The target is an FAD-binding FR-type domain-containing protein from Acidobacteriota.

Target sequence: MILNLPIREVLPATPRAHIVRLDLDGHPFEYAAGQAVLVGNQGSETRKPYSIACAPEDARRDGWIELLVGMDEDPQGGPPFTLRRGVTVDVEGPLGTFTFPAAPVEGRFLFIAGGSGIAPLRAMLRHALQIPHANVGLLYSARTPDDFAYESELRALADAGHIELRQTVTRAGDTIDWRGARGRIGRVELGQLVHDAETLCFVCGPPALVDEVPKLLEEIGVCRSRIRIEEWS

Starting minibinder: MADDRYRATLYAIPDDPRRPRVAYRLEAGGRTRWLAPDGTVVDPDRDGLDPDPPTPLALDLLERLAERSPRFREQLDAFLAA

Here is the predicted structure of the unmutated complex.
């Protein structure tokens, strides 16, 4: 099914990405946290996938879905639609099998994000915060501190004690005032967030991250069946 | 969810952009109460709350907060008793 939805808002997210909100305009739109849509200009044959960055409960309450749209990561140019409030776009979906389970037996959830991989994981995290759980953790890797999308929201949740947040930057030089971790995600950072082997883990990010993090999680004792992965491209 | 006596939503208060404060909006039966994590009653008009998307929370998270803050426990219990 293809919907024609107006862009409700375009907000800065990082120097290289925007938050885009698509007004559902009264259309029913059921999805699971972690799913994506294909978006393009109205009538265009070109559409690209974007993970839905809000929980299904958010969409039902607010009447819009949210996307994190990168501006310069596509060798064929930027996003395939005009990023301006009031523009109508073609939206196809929901799509994808990288989803938060409807009735998890686990009570501990760990989200591991690299770059724009935060988008589906934010949807899952916001859903997880509304169901019974023992804890929710997020390990978020980005190039520089300015590249953390949703920083104020995530920091507020962490400072209030509702999530465990660890952040690492991979390309920050000494001229950036950053007191957090530096370098690629490793066993130490994961071990601080995996409280037991019954943790349900979700990994989304660049190829290097999705190749290495599951191996580290298994070494820590997380069963492979509790490790869900999506590579972004 | 399992407990529907009230709804709880977290809002960011952007009075320090490097460390945003939070407030909790409690809703029951058409009544609303705003609390800081330490149990201080908050006035959203005076604190300049921005309309960022609120974060709805499972009520168990509020119970955990109340276990750590006697003032928050008192205000939560008073709100629910009204």
């Amino acid at each position: 099914m293809i919907l024609n939805l107006p862009i409700r808002e375009v907000l800065p997210a990082t120097p290289r990405a925007h938050i885009v909100r698509l007004d559902l305009d009264g259309h029913p739109f059921e999805y699971a946290a972690g799913q994506a849509v294909l978006v393009g200009n109205q009538g265009s044959e070109t559409r690209k996938p974007y993970s839905i960055a809000c929980a299904p409960e958010d969409a039902r309450r607010d009447g819009w879905i949210e996307l994190l749209v990168g501006m310069d990561e596509d060798p064929q140019g930027g996003p395939p639609f005009t990023l301006r409030r009031g523009v109508t776009v073609d939206v196809e979906g929901p799509l994808g099998t990288f989803t938060f389970p409807a009735a998890p037996v686990e009570g501990r959830f760990l989200f591991i994000a690299g770059g724009s991989g935060i988008a589906p994981l934010r949807a899952m995290l916001r859903h997880a915060l509304q169901i019974p759980h023992a804890n929710v953790g997020l390990l978020y890797s980005a190039r520089t501190p300015d590249d953390f999308a949703y920083e104020s929201e995530l920091r507020a949740l962490a400072d209030a004690g509702h999530i465990e947040l660890r952040q690492t930057v991979t390309r920050a030089g000494d001229t950036i005032d950053w007191r957090g971790a530096r370098g690629r995600i490793g066993r130490v950072e994961l071990g601080q967030l995996v409280h037991d082997a019954e943790t349900l883990c979700f990994v989304c990010g660049p190829p290097a991250l999705v190749d290495e993090v599951p191996k580290l999680l298994e070494e820590i004792g997380v069963c492979r069946s509790r490790i869900r992965i999506e590579e972004w491209s | 969810m399992a407990d529907d006596r009230y709804r709880a939503t977290l809002y960011a208060i952007p009075d320090d952009p490097r460390r945003p404060r939070v407030a909790y909006r409690l809703e029951a039966g058409g009544r609303t109460r705003w609390l800081a994590p330490d149990g201080t009653v908050v006035d959203p008009d005076r604190d300049g709350l921005d309309p960022d998307p609120p974060t709805p929370l499972a009520l168990d998270l509020l119970e955990r907060l109340a276990e750590r803050s006697p003032r928050f426990r008192e205000q939560l219990d008073a709100f629910l008793a009204a």

All structures here are computer models, and the effects on binding are predicted from them rather than measured.

## Trial 1: V22A

With V22A, computed binding goes up sharply. Val22, on the binder's second strand, rests against Ala156 in a target helix, whereas alanine only grazes it. Binder Ala12 now meets target Ser152, and binder Pro53 loses target Arg21. The smaller side chain may let the sheet settle more comfortably against the helix. This variant becomes the template, the design on which the next trial is built.

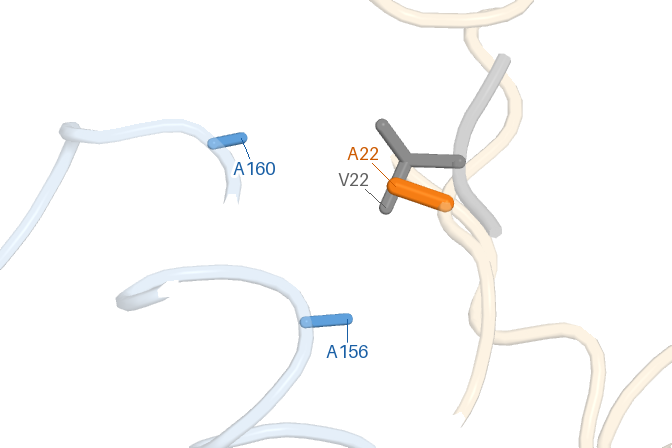
V22A beside target Ala156 and Ala160, with the old side chain in gray, the new one in orange and target residues in blue. Throughout, dashed lines are the polar contacts of just the one model drawn; the text goes by what most predictions agree on, which may be fewer bonds.

## Trial 2: L10A/T55I

L10A/T55I is predicted to destabilize the complex severely. On the binder's first strand, Leu10 lies against target Leu157, but alanine finds no lasting partner. On the fourth strand, Ile55 touches target Arg126, Glu153 and Leu157 but lacks the hydroxyl for Thr55's hydrogen bond to Arg126. Either loss could matter, and this trial cannot separate them. Neither substitution is kept.

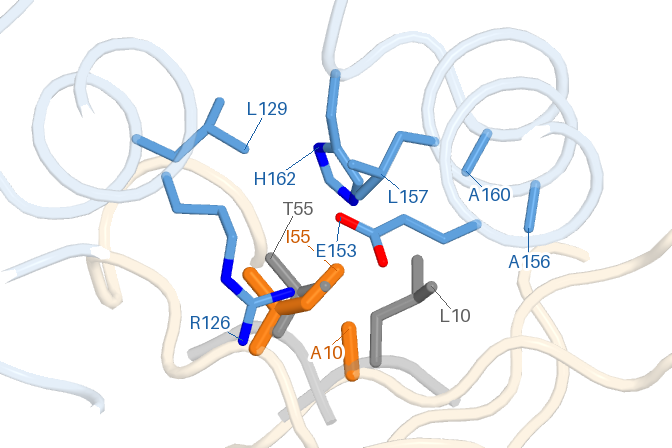
L10A/T55I among target residues including Arg126, Glu153 and Leu157.

## Trial 3: P53T/L65R

The P53T/L65R variant is predicted to bind more tightly. Binder loop position 53 trades target Trp64 for Glu153. In the binder's first helix, Leu65 hardly reaches target Ala160, while the longer arginine donates a hydrogen bond to its backbone. Binder Asp52 also no longer sits near the like-charged target Glu153. The new bond and the eased repulsion could both help, so neither substitution gets sole credit. Both enter the template.

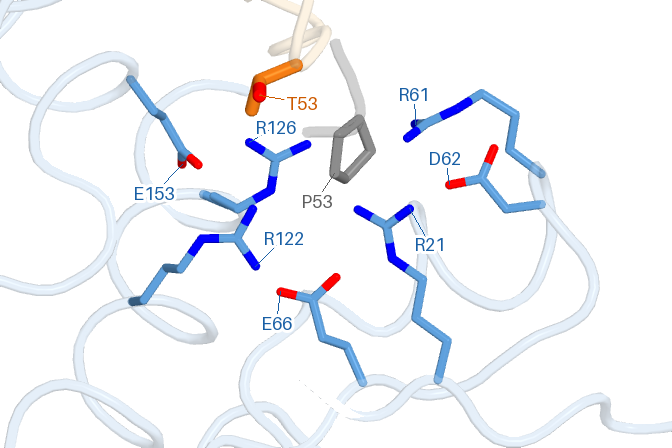
P53T with surrounding target residues, including Arg21, Arg126 and Glu153.

## Trial 4: P20A

P20A leaves computed binding about the same. This binder loop proline has no consistent target contact in the template, and alanine only skims target Ser152, Arg155, Ala156 and Asp159. The ring seems to contribute little in this background. The template retains Pro20.

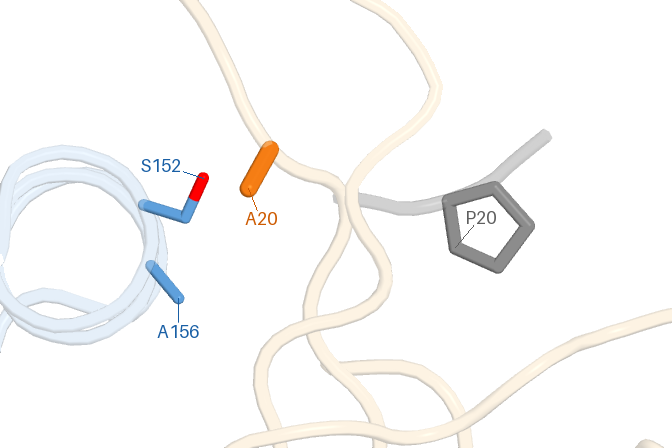
P20A near target Ser152 and Ala156, with the old binder overlaid on the new pose.

## Trial 5: P54E

The predicted effect of P54E is strongly negative. The backbone of Pro54, on the binder's fourth strand, hydrogen-bonds to target Arg126; glutamate holds no stable contact. The binder shifts, its Leu57 taking over the bond to Arg126 while its Leu10 and Tyr24 lose their packing against target Leu157 and His162, respectively. Proline's rigidity probably helps hold the strand in position, and it stays.

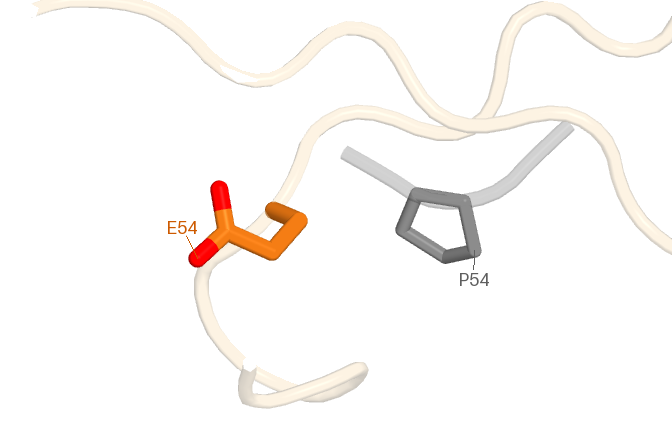
P54E with the old binder overlaid on the new pose and no target residue near enough to draw.

## Trial 6: A58L

A58L is expected to reduce affinity substantially. Ala58, in a binder loop, touches target Gln130 and forms a main-chain hydrogen bond with the backbone of target Leu129. Leucine keeps the former but loses the latter, and binder Arg64 loses its bond to the backbone of target Ala134. The added bulk likely keeps the two backbones apart, and the substitution is dropped.

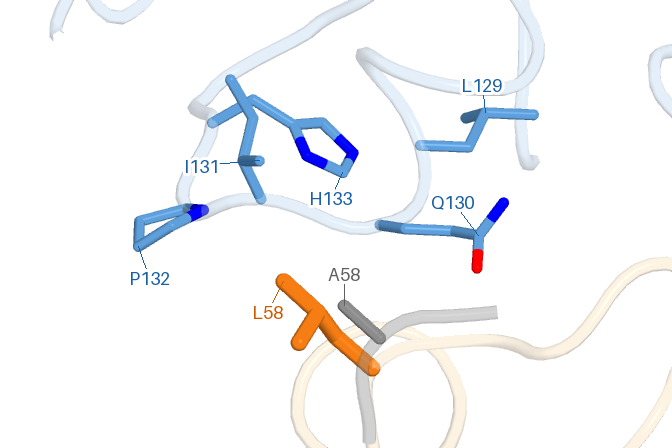
A58L alongside the target stretch from Leu129 to His133.

## Trial 7: L61V

Computed binding goes down with L61V. From the binder's first helix, Leu61 reaches target Leu129 and His133, whereas valine contacts His162 instead. Binder Arg64 again loses its bond to target Ala134. Valine is shorter and less suited to a helix, either of which could weaken the fit against these target loops. Leu61 remains.

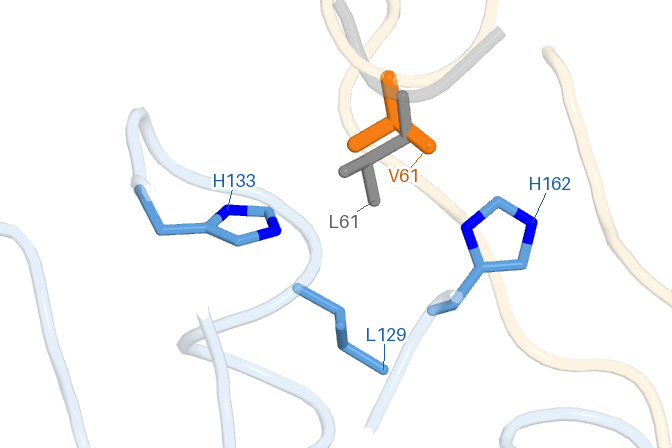
L61V next to target Leu129, His133 and His162.

## Trial 8: P14G

P14G is predicted to stabilize the complex. Neither residue at this binder loop position has a steady partner on the target, so the effect appears indirect. Binder Arg18 gains a backbone hydrogen bond to target Arg155, and binder Pro20 settles against Ser152 and Arg155. Meanwhile, the binder's Arg21 no longer crowds that positively charged Arg155. Glycine's flexibility may let the loop rearrange along the target helix. P14G joins the template.

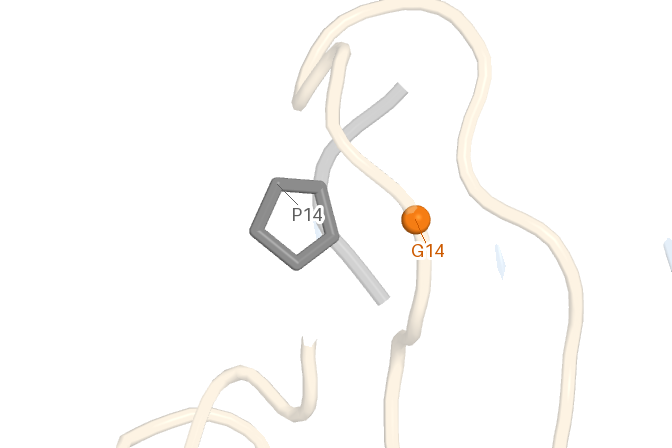
P14G with the old binder superimposed on the new pose and no target residue within drawing range.

## Trial 9: L61P

The L61P variant is predicted to bind more weakly. In the current template, binder Leu61 sits against target His133 and His162, which proline scarcely reaches. Binder Arg64 also loses its bond to the His133 backbone. Gains at binder positions 56 to 58 apparently do not compensate, and proline may also strain the helix. The template is unchanged.

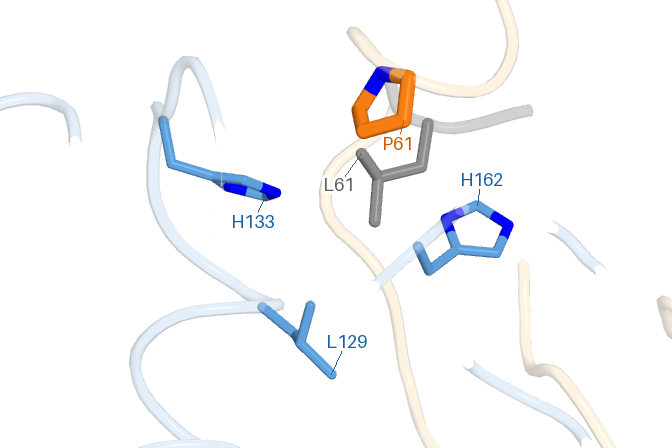
L61P facing target Leu129, His133 and His162.

## Trial 10: T53N

T53N has a negative predicted effect. Binder Thr53 touches both Ser152 and Glu153 of the target, while asparagine keeps only Glu153. Both side chains are polar, so threonine's compact, branched shape may be what suits this spot. Thr53 is retained.

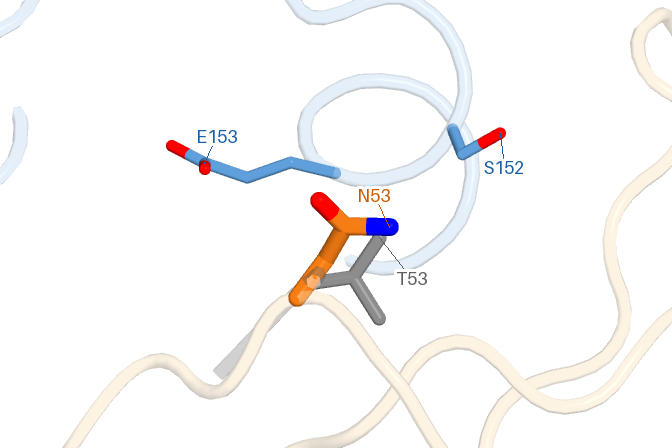
T53N beside target Ser152 and Glu153.

## Trial 11: L10I

L10I makes essentially no difference to computed binding. Binder Leu10 contacts target Ala156 and Leu157, and isoleucine keeps just Leu157. This suggests that either hydrophobic side chain serves as long as it covers Leu157. The template keeps leucine.

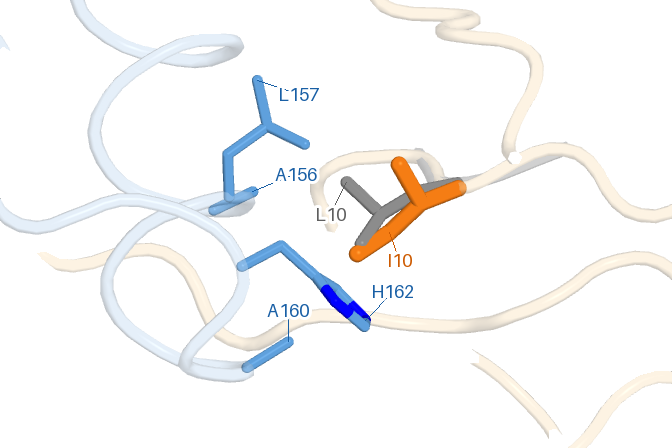
L10I with target Ala156, Leu157, Ala160 and His162.

## Trial 12: A12M/P37R

Computed binding goes down steeply with A12M/P37R. On the binder's first strand, Ala12 touches only target Ser152, while methionine extends to Glu153 and Ala156 too. At binder loop position 37, proline's contact with target Ala160 gives way to an arginine hydrogen bond with the Asp159 backbone. However, binder Arg18 loses its bond to target Arg155, and binder Thr53 loses Ser152. The larger side chains may disturb their neighbors, though the blame cannot be assigned to either one. Both are discarded.

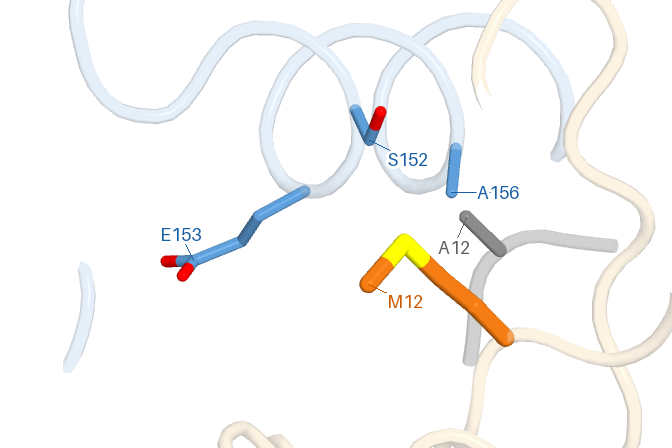
A12M against target Ser152, Glu153 and Ala156.

## Trial 13: D50T

D50T is expected to reduce affinity. Both residues at this binder loop position merely brush target Ser152, so their own contacts do not explain the result. Nearby, binder Asp52 gains a hydrogen bond to Ser152, and binder Thr53 leaves Ser152 and Glu153 to bond with target Arg21. That rearrangement may be a poor trade. Asp50 stays.

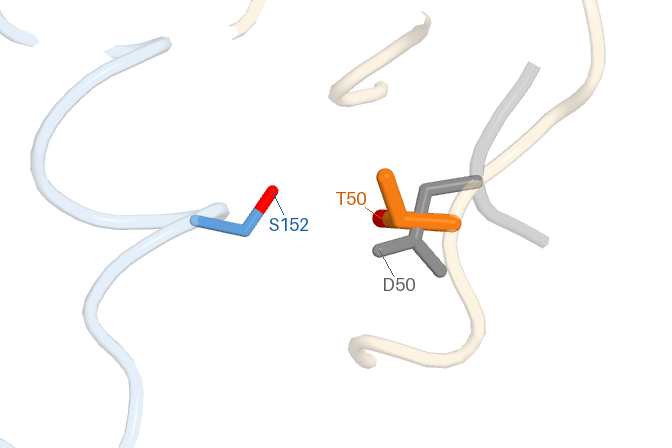
D50T near target Ser152.

## Trial 14: T53D

T53D is predicted to destabilize the complex. Aspartate forms a salt bridge with target Arg21 but gives up threonine's contacts with target Ser152 and Glu153, perhaps repelled by the glutamate. Binder Ala22 also loses its backbone bond to target Asp159 and its contact with Ala160. Staying close to this helix seems worth more than the new charge pair. Threonine remains in the template.

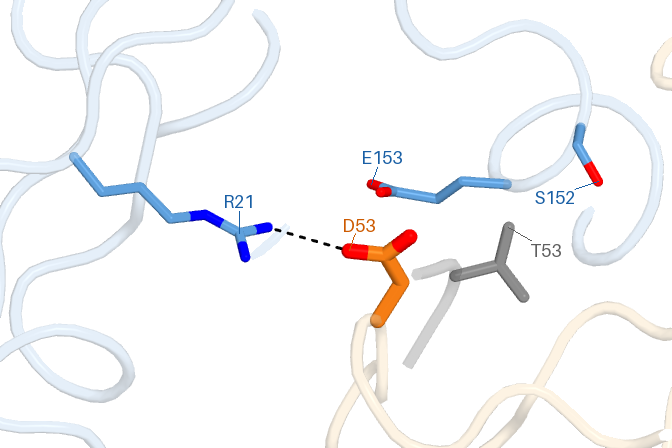
T53D with target Arg21, Ser152 and Glu153.

## Trial 15: L61D

With L61D, the binder is predicted to bind far more weakly. Aspartate still touches target His133 and His162, and even adds a hydrogen bond to His162. Elsewhere, binder Ala22 and Pro37 lose target Ala160, and Ala22 loses its bond to Asp159. Partly burying a charge probably costs more than the new bond returns. As with valine and proline, the result points to a need for leucine's nonpolar reach, and Leu61 is kept.

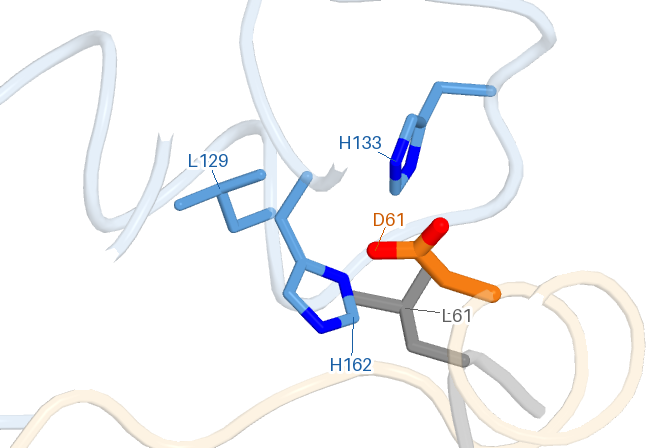
L61D among target Leu129, His133 and His162.

## The final design and what the predictions favor

The best design of the series carries P14G/V22A/P53T/L65R. Its interface is modelled with confidence, and it is predicted to bind much more tightly than the start.

Final sequence: MADDRYRATLYAIGDDPRRPRAAYRLEAGGRTRWLAPDGTVVDPDRDGLDPDTPTPLALDLLERRAERSPRFREQLDAFLAA

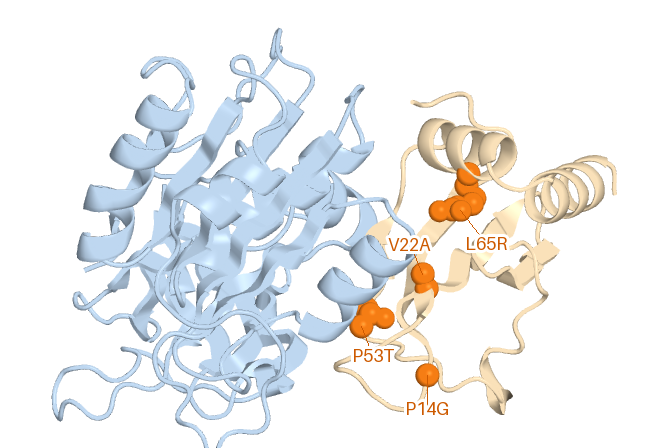
The final complex, with the target in pale blue, the binder in pale orange and side chains that differ from the start as orange spheres.

Along the target helix from Ser152 to Ala160, the predictions favor a close fit: a small alanine at binder position 22, leucine or isoleucine at 10 to cover target Leu157, and threonine rather than asparagine or aspartate at 53. They also favor glycine at 14, in a loop whose Arg18 forms salt bridges with target Asp146 and Glu151 in the final model.

Around target Arg126, Gln130, His133 and His162, they favor a rigid proline at binder position 54, a small residue at 58 and leucine at 61. Binder Tyr24, Thr55, Arg64 and Arg65 supply hydrogen bonds, although no trial tests them individually.

The changes to avoid, by these predictions, are bulk at 58, an acidic residue at 53, 54 or 61, a shorter side chain at 61, threonine at 50, and the pairs L10A/T55I and A12M/P37R. An added hydrogen bond or salt bridge need not raise computed binding when existing contacts with the target helix are lost along the way.